Designing a minibinder against cyanobacterial CutA

This site on CutA, the divalent-cation tolerance protein from Cyanophyceae, poses a problem of mixed chemistry. Acidic side chains lie among aromatic rings and exposed loop backbone, and any polar group that a binder covers gives up its contact with water.

The target sequence is: MDDKTTPDTLAVVMTTVGSEAEAHRLAHTLVAERYVACAQVLPGITSYYRWQGSLQTDAEFLILLKLPATAYPRLEQRLRELHPYAEPEILALAATQVSTTYLAWARDQVG

The starting design, a helical minibinder of 82 residues, is: SMSDAEIIRETKRVLRRYRKAARDLGIAPRRTRQNSYFAEEYIKALRKAEDPEEKRELKEAMERLIRKMERAIRDAEEAAAQ

Backbone model:
């Protein structure tokens, strides 16, 4: 059976928040509740975007989440609940390649 | 569940408290901007919606946003008390 909607690989999911405390809360909770195998918090990003006609610059934190791609829908639902923003940026990218042992480990951490 | 009027009233009440907390105690600028904007947009969308399923989805989004704003207020108040 060929499932074309969800590849059997690792997903990398990206989201951003505006404070270190929020980033660590999300990362800790998602790993502890077994929604993701790994969460990485990257400080020191600057977000540029237009808001009501003017350019904004804000310090933010990037969060990288690693999980089996098949588990993404469950993660998205939980992440939307936990995320401090009303309409958060949540982007999922499927890995075209991933080491076999890492993917096996990641599967064991989720669910 | 809440009627359209009830959830609009509750969203506005919490948004007022949220804006005050953001101004007085500090909440991150993008978080504040985002949540305030979507609180108003969800109200506008709910008033215009005719499809019952669309209304249900909007009310769910509004309930989530109320909880997010309330948590932000609590966290800001706790930080100020330390």
């Amino acid at each position: 059976m060929d499932d074309k909607t969800t590849p059997d690989t690792l997903a990398v999911v990206m989201t951003t928040v505006g404070s270190e405390a929020e980033a660590h809360r999300l990362a800790h909770t998602l790993v502890a509740e077994r929604y993701v195998a790994c969460a990485q918090v990257l400080p020191g990003i600057t977000s540029y975007y237009r808001w009501q006609g003017s350019l904004q610059t804000d310090a933010e934190f990037l969060i990288l989440l690693k999980l089996p791609a098949t588990a993404y829908p469950r993660l998205e639902q939980r992440l939307r609940e936990l995320h401090p923003y009303a309409e958060p940026e949540i982007l999922a990218l499927a890995a075209t390649q991933v080491s076999t042992t890492y993917l096996a480990w990641a599967r064991d951490q989720v669910g | 569940s809440m009627s359209d009027a009830e959830i609009i009233r509750e969203t506005k009440r919490v948004l007022r408290r949220y804006r005050k907390a953001a101004r007085d105690l500090g909440i991150a600028p993008r978080r504040t901007r985002q949540n305030s904007y979507f609180a108003e947009e969800y109200i506008k969308a709910l008033r215009k919606a005719e499809d019952p399923e669309e209304k249900r989805e909007l009310k769910e989004a509004m309930e989530r946003l109320i909880r997010k704003m309330e948590r932000a207020i609590r966290d800001a108040e706790e930080a100020a008390a330390q």

All structures and binding outcomes here are computed, and none is measured. Each candidate is made from the reference, meaning the best design so far, and is compared with it. Mutations are always in the binder, and target residues are identified as such.

1. Predicted binding, given arginine 33 to phenylalanine, drops. In the reference, Arg33 on the second helix forms a salt bridge with target Asp58, hydrogen bonds to target Tyr49 and Gln56, and lies against target Trp51 and Gln56. Phenylalanine keeps only the tryptophan contact, and contacts elsewhere go too, including the salt bridge from binder Arg71 to target Glu22. A ring seems a poor exchange for arginine's polar interactions.

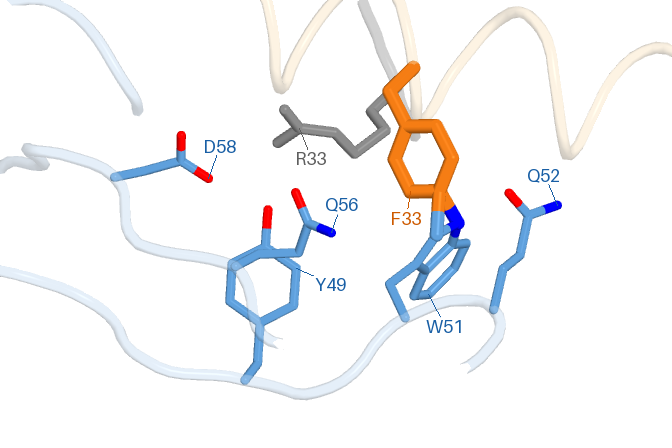
Arginine 33 to phenylalanine near target Tyr49, Trp51, Gln56 and Asp58, with the old side chain gray, the new one orange and target residues blue. Here and below, any dashes link polar atoms that lie close in one sampled model; the text counts only contacts that most of the models share.

2. The arginine 30 to phenylalanine mutant shows diminished binding in the model. Arg30, also on the second helix, rests against target Tyr49 and Tyr85 while pairing with target Glu60. The mutant cannot be placed reliably, so the lost charge pair is only a plausible cause.

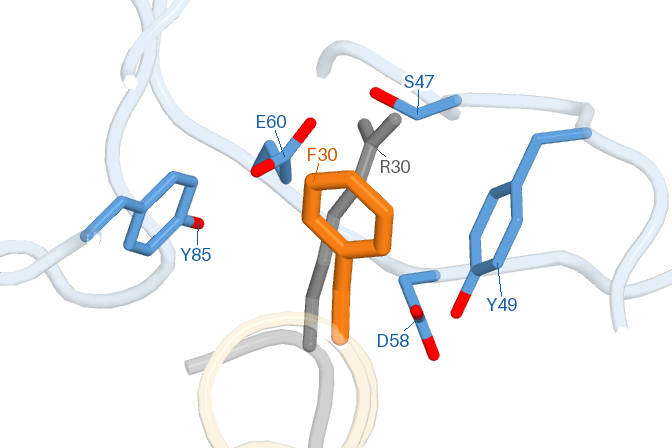
Arginine 30 to phenylalanine, with target Tyr49, Glu60 and Tyr85.

3. Carrying arginine 30 to histidine, the binder is expected to bind less readily. Histidine still meets target Tyr49 and hydrogen bonds to target Glu60, but the salt bridge and the contact with target Tyr85 disappear. Binder Arg71 also loses its hydrogen bond to the backbone of target Leu82. Position 30 appears to need both reach and positive charge.

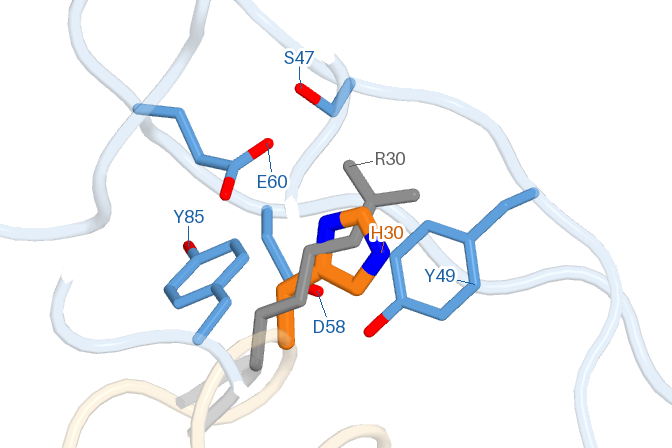
Arginine 30 to histidine, with target Tyr49, Glu60 and Tyr85.

4. Once tyrosine 42 to asparagine is introduced, the design becomes a weaker predicted binder. Tyr42 extends from the second helix to hydrogen bond with target Glu87, whereas asparagine, probably too short, finds no lasting partner on the target. The salt bridges from binder Arg31 and Arg71 to target Glu22 are lost as well.

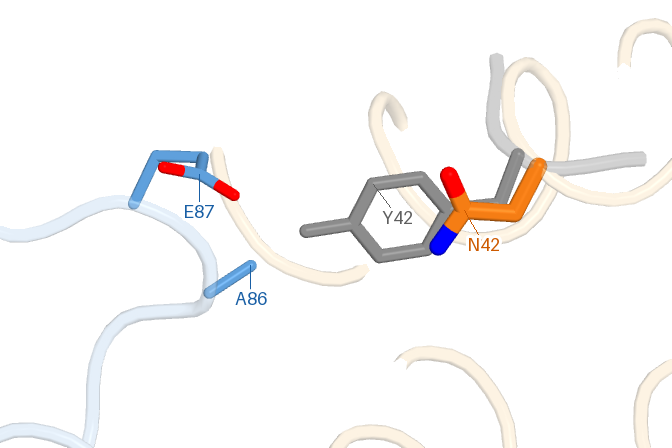
Tyrosine 42 to asparagine, with target Ala86 and Glu87.

5. What glutamine 34 to lysine produces is weaker computed binding. Gln34, on the second helix, lies against target Tyr85 and Glu87 and hydrogen bonds to the backbone of target Ala86 and Glu87. Lysine retains the tyrosine contact and the bond to the glutamate's backbone, but forms no salt bridge. An amide can both donate and accept hydrogen bonds, which may suit this loop better than an amine that only donates.

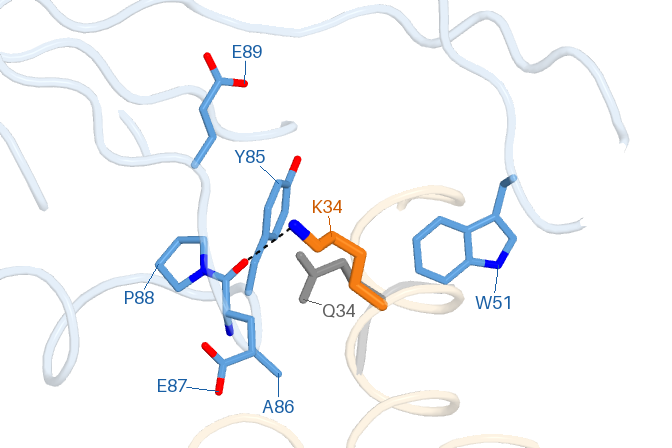
Glutamine 34 to lysine, with target Tyr85, Ala86 and Glu87.

6. The prediction for arginine 33 to glutamine with asparagine 35 to tryptophan places it far below the reference. Asn35, on the second helix, hydrogen bonds to the backbone of target Pro84 and Ala86. This candidate replaces that small amide with a bulky ring and also removes the charge facing target Asp58. No dependable bound structure emerges, and the cost cannot be divided between the mutations.

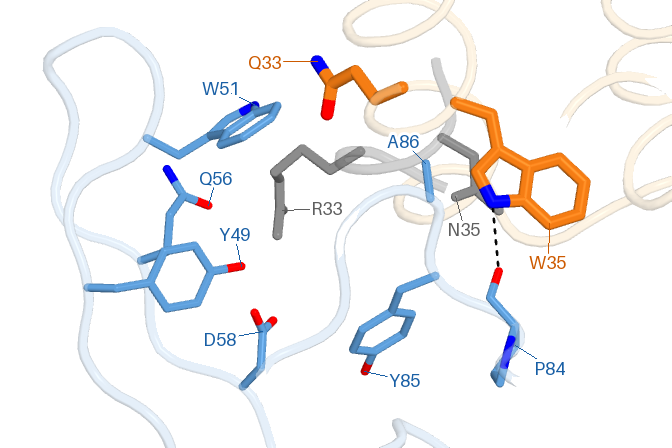
Arginine 33 to glutamine and asparagine 35 to tryptophan, with target Trp51, Asp58, Pro84 and Ala86.

7. Modelled binding, given arginine 33 to methionine and tyrosine 42 to arginine, drops. Methionine fits against target Tyr49, Trp51 and Gln56 without arginine's hydrogen bonds or salt bridge. Arg42 makes a salt bridge to target Glu87 in place of tyrosine's hydrogen bond, while binder Arg71 loses its pairing with target Glu22. The polar losses may outweigh the new charge pair, though neither mutation is tested alone.

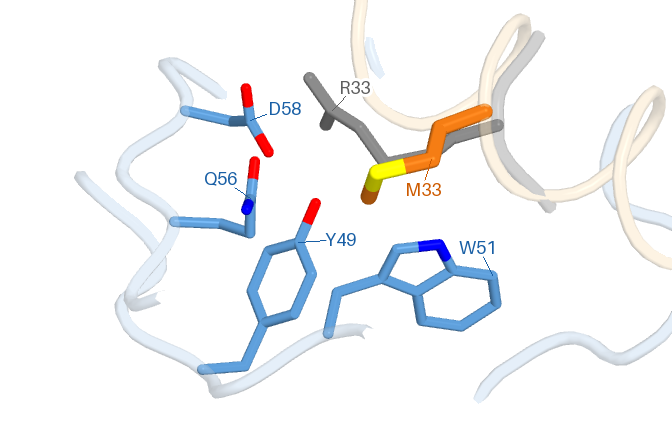
Arginine 33 to methionine, with target Tyr49, Trp51, Gln56 and Asp58.

8. In the mutant combining tyrosine 37 to phenylalanine and leucine 65 to glutamine, predicted binding is diminished. Position 37 on the second helix still touches target Trp51, and position 65 on the third still touches target Ala86, so the local contacts do not explain the result. The visible losses are at binder Arg71, which gives up its salt bridge to target Glu22 and its bond to the backbone of target Leu82.

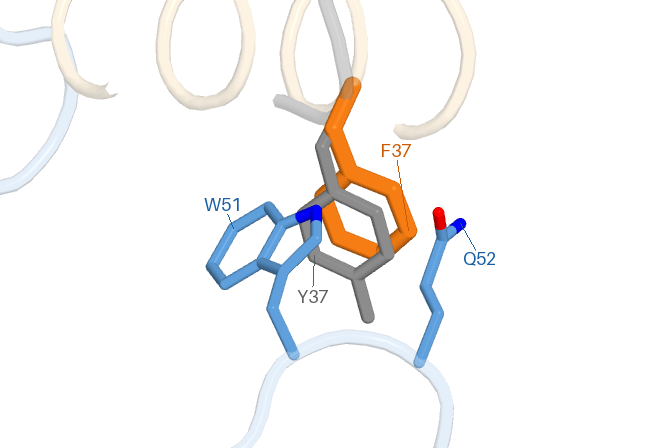
Tyrosine 37 to phenylalanine, with target Trp51 and Gln52.

9. With leucine 65 to phenylalanine, the binder is predicted to bind far less readily. Leu65 sits against the small, nonpolar target Ala86. Phenylalanine is also hydrophobic but larger and more rigid, and it may crowd the interface or the binder's own helices. The mutant's placement is too uncertain to confirm either idea.

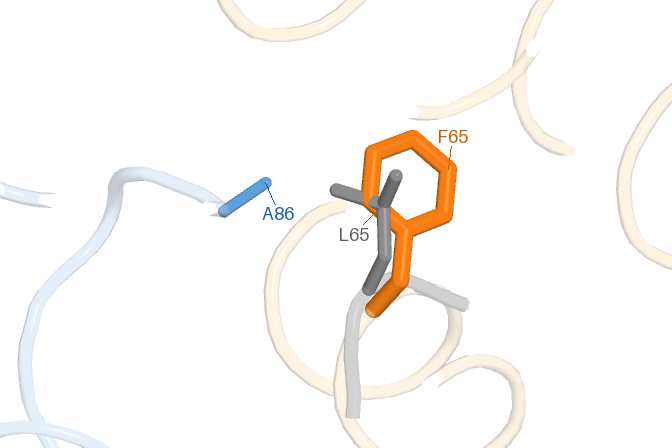
Leucine 65 to phenylalanine, with target Ala86.

10. Once glutamine 34 to tyrosine is introduced, the design becomes a weaker binder in the model. The ring settles against target Trp51 and Tyr85, and binder Arg30 gains packing against target Glu60, but the hydrogen bonds to the backbone of target Ala86 and Glu87 vanish. As with lysine here, the result suggests that satisfying the loop backbone is this position's main job.

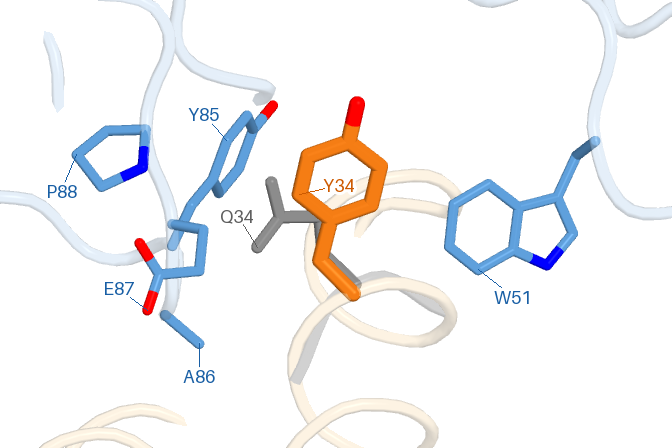
Glutamine 34 to tyrosine, with target Trp51, Tyr85, Ala86 and Glu87.

11. What arginine 31 to tyrosine produces is weaker predicted binding. Arg31, on the second helix, lies along target Glu22, Pro84 and Tyr85 and forms a salt bridge with the glutamate. Tyrosine preserves that packing, reaches target Gly18 and hydrogen bonds to target Ser19, while binder Ala28 loses touch with the glycine. The wider footprint apparently does not repay the missing charge.

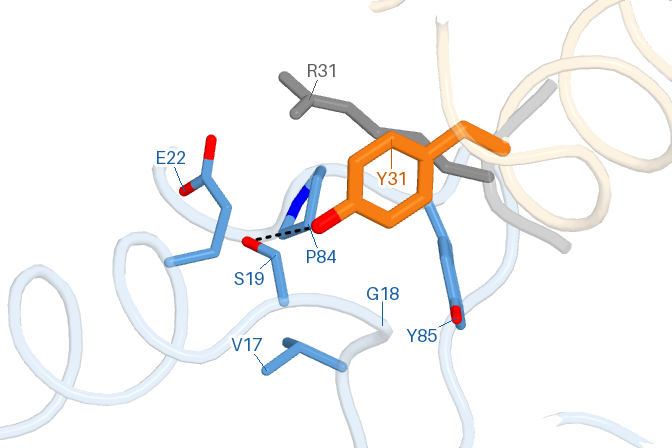
Arginine 31 to tyrosine, with target Gly18, Ser19, Glu22, Pro84 and Tyr85.

12. The computed result for arginine 33 to isoleucine places it below the reference. Like phenylalanine, isoleucine touches only target Trp51, abandoning target Tyr49, Gln56 and Asp58. Binder Ala28 and Arg71 lose contacts too. Nonpolar bulk, whether branched or aromatic, seems insufficient here.

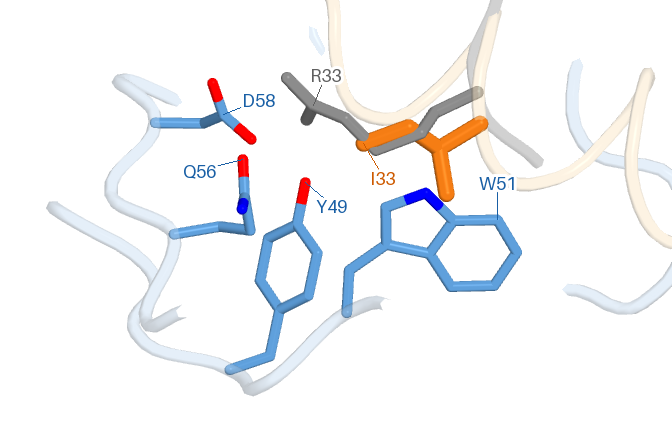
Arginine 33 to isoleucine, with target Tyr49, Trp51, Gln56 and Asp58.

13. Predicted binding, given glutamine 34 to asparagine and alanine 61 to lysine, rises sharply. The shorter amide keeps the contact with target Tyr85 and the hydrogen bonds to the backbone of target Ala86 and Glu87, though it stops packing against that glutamate. On the third helix, where Ala61 has no persistent target contact, Lys61 forms a salt bridge with target Glu87. Binder Arg71 loses its bond to target Leu82, so that bond looks dispensable. A new charge pair alongside intact loop hydrogen bonds could explain the gain, but neither mutation can be credited separately. Both carry forward in the new reference.

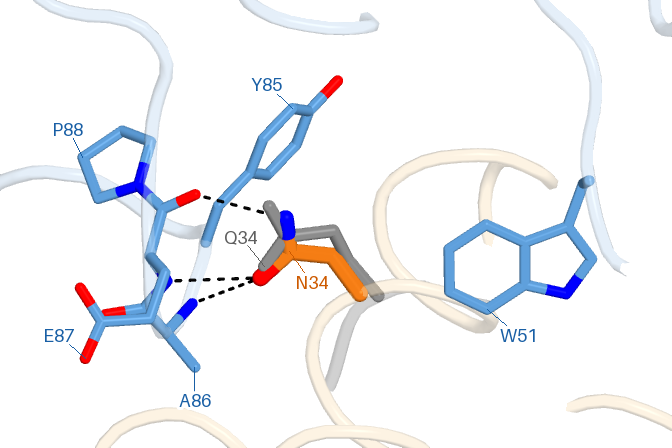
Glutamine 34 to asparagine, with target Tyr85, Ala86 and Glu87.

14. The asparagine 35 to methionine mutant has diminished computed binding. Methionine leans on target Tyr85 and Ala86 but cannot reproduce asparagine's hydrogen bonds to the backbone of target Pro84 and Ala86. Binder Lys61 also loses its salt bridge, and binder Arg30 parts from target Tyr85. The small amide may help align the loop with these other side chains.

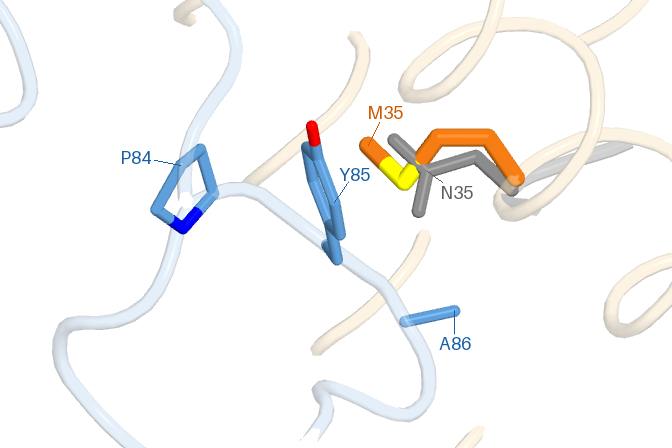
Asparagine 35 to methionine, with target Pro84, Tyr85 and Ala86.

15. Carrying proline 29 to lysine and aspartate 75 to tyrosine, the binder is expected to bind less readily. Either residue at position 29 only grazes target Asp58. On the third helix, Tyr75 removes a negative charge near target Glu22 but makes little contact in return. These contacts do not account for the decline; one possibility is that proline helps shape the start of the second helix.

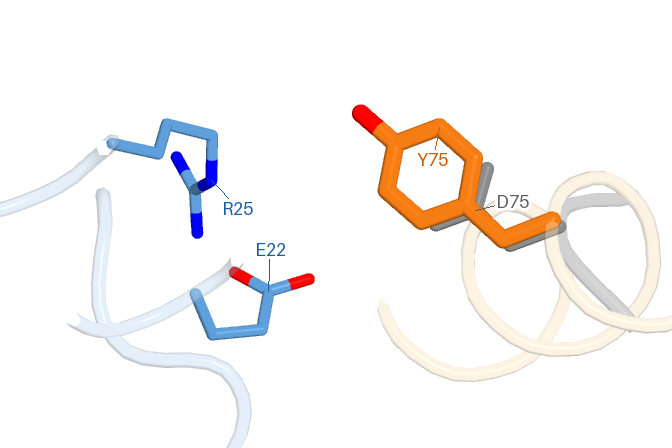
Aspartate 75 to tyrosine, with target Glu22 and Arg25.

16. Once asparagine 34 to histidine and lysine 68 to tyrosine are introduced, the design becomes a far weaker predicted binder. Lys68 reaches from the third helix to hydrogen bond with the backbone of target Arg80, His83 and Tyr85, where a helix gives way to a loop. Such helix ends expose carbonyl oxygens that suit an ammonium group. Both mutations put rings in place of backbone-binding side chains, a likely cost, but there is no trustworthy structure to show which matters more.

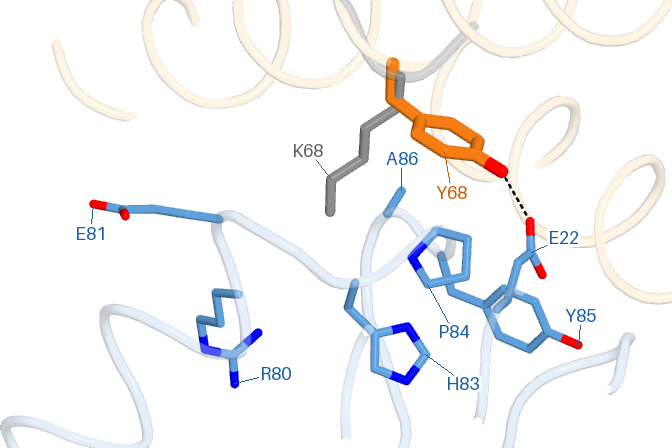
Lysine 68 to tyrosine, with target Arg80, His83 and Tyr85.

17. What alanine 28 to glutamate produces is tighter predicted binding. Ala28, in the loop before the second helix, touches only target Gly18. Glutamate keeps that contact and extends to target Ser19, packing against it and forming a hydrogen bond, while binder Arg71 gains packing against target Arg25. The benefit plausibly comes from reaching a neutral hydrogen-bond partner without surrendering an existing interaction. This candidate becomes the reference.

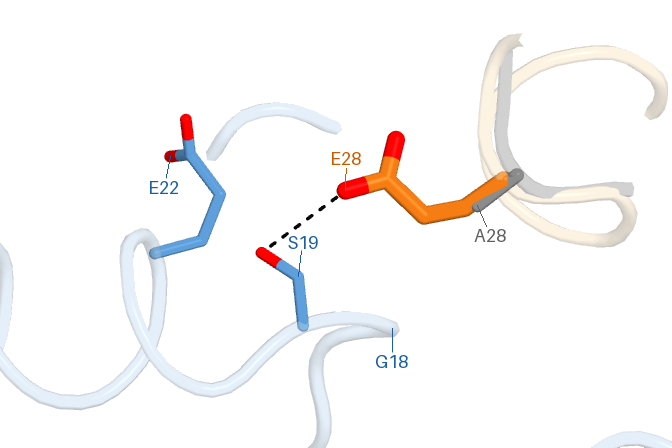
Alanine 28 to glutamate, with target Gly18, Ser19 and Glu22.

18. The prediction for arginine 33 to tryptophan with tyrosine 37 to leucine places it below the reference. Trp33 hydrogen bonds to target Tyr49 and lies against it and target Trp51, but the links to target Gln56 and Asp58 are gone. Leu37 does not maintain tyrosine's contact with target Trp51, and binder Arg71 no longer packs against target Arg25. Either mutation could contribute to the loss.

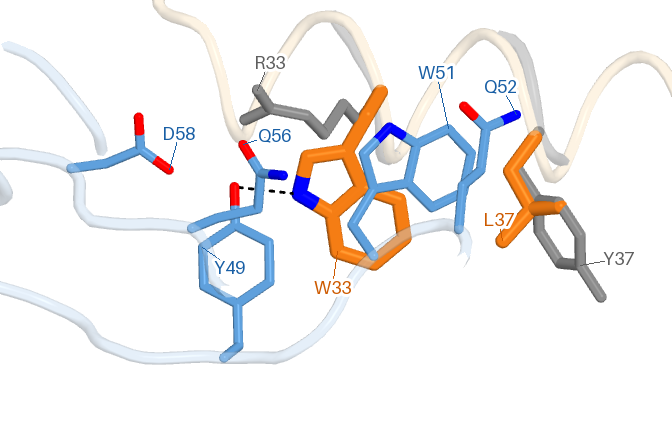
Arginine 33 to tryptophan and tyrosine 37 to leucine, with target Tyr49, Trp51, Gln56 and Asp58.

The best design overall is candidate 17, which combines alanine 28 to glutamate, glutamine 34 to asparagine and alanine 61 to lysine. It is predicted to bind far better than the starting design, and its interface is modelled with confidence.

Its sequence is: SMSDAEIIRETKRVLRRYRKAARDLGIEPRRTRNNSYFAEEYIKALRKAEDPEEKRELKEKMERLIRKMERAIRDAEEAAAQ

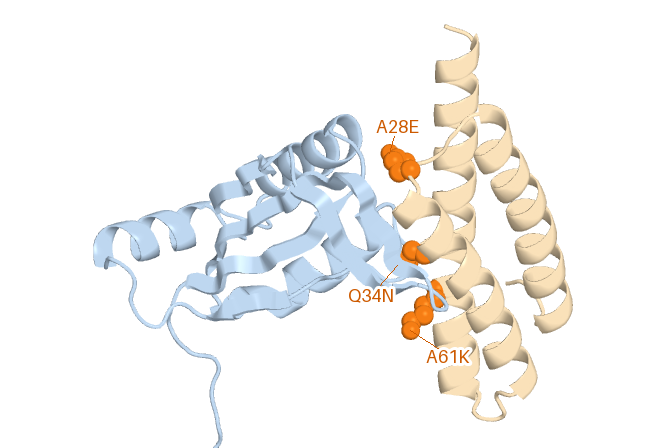
The whole final complex, with the target pale blue, the binder pale orange and the side chains that differ from the start as orange spheres.

Against this target, the predictions favor long, positive side chains that reach carboxylates while lying along aromatic rings. On the binder's second helix, Arg30 pairs with target Glu60, Arg31 with target Glu22 and Arg33 with target Asp58. Every candidate that replaces one of these arginines fares worse, even when much of the packing survives.

The predictions also favor hydrogen bonds to the target backbone from Arg80 to Glu87, supplied by small amides at binder positions 34 and 35 and lysine at 68, although that lysine is only changed as part of a pair. Target Glu87 is best served by binder Tyr42 and Lys61, with the lysine's benefit seen only alongside binder Asn34. Glutamate at binder position 28 adds a hydrogen bond to target Ser19, so even this acidic site has room for a well-placed acid. Binder Tyr37 against target Trp51, and binder Phe38 and Leu65 against target Ala86, provide the surrounding packing, though position 38 is untested and position 37 is never changed alone.

The modelled results argue against trading a salt bridge or backbone hydrogen bond for more nonpolar contact, and against shortening binder position 42. The largest predicted losses come with a ring at binder position 65, or with paired mutations that put rings at position 35 or at positions 34 and 68, all facing the same target loop.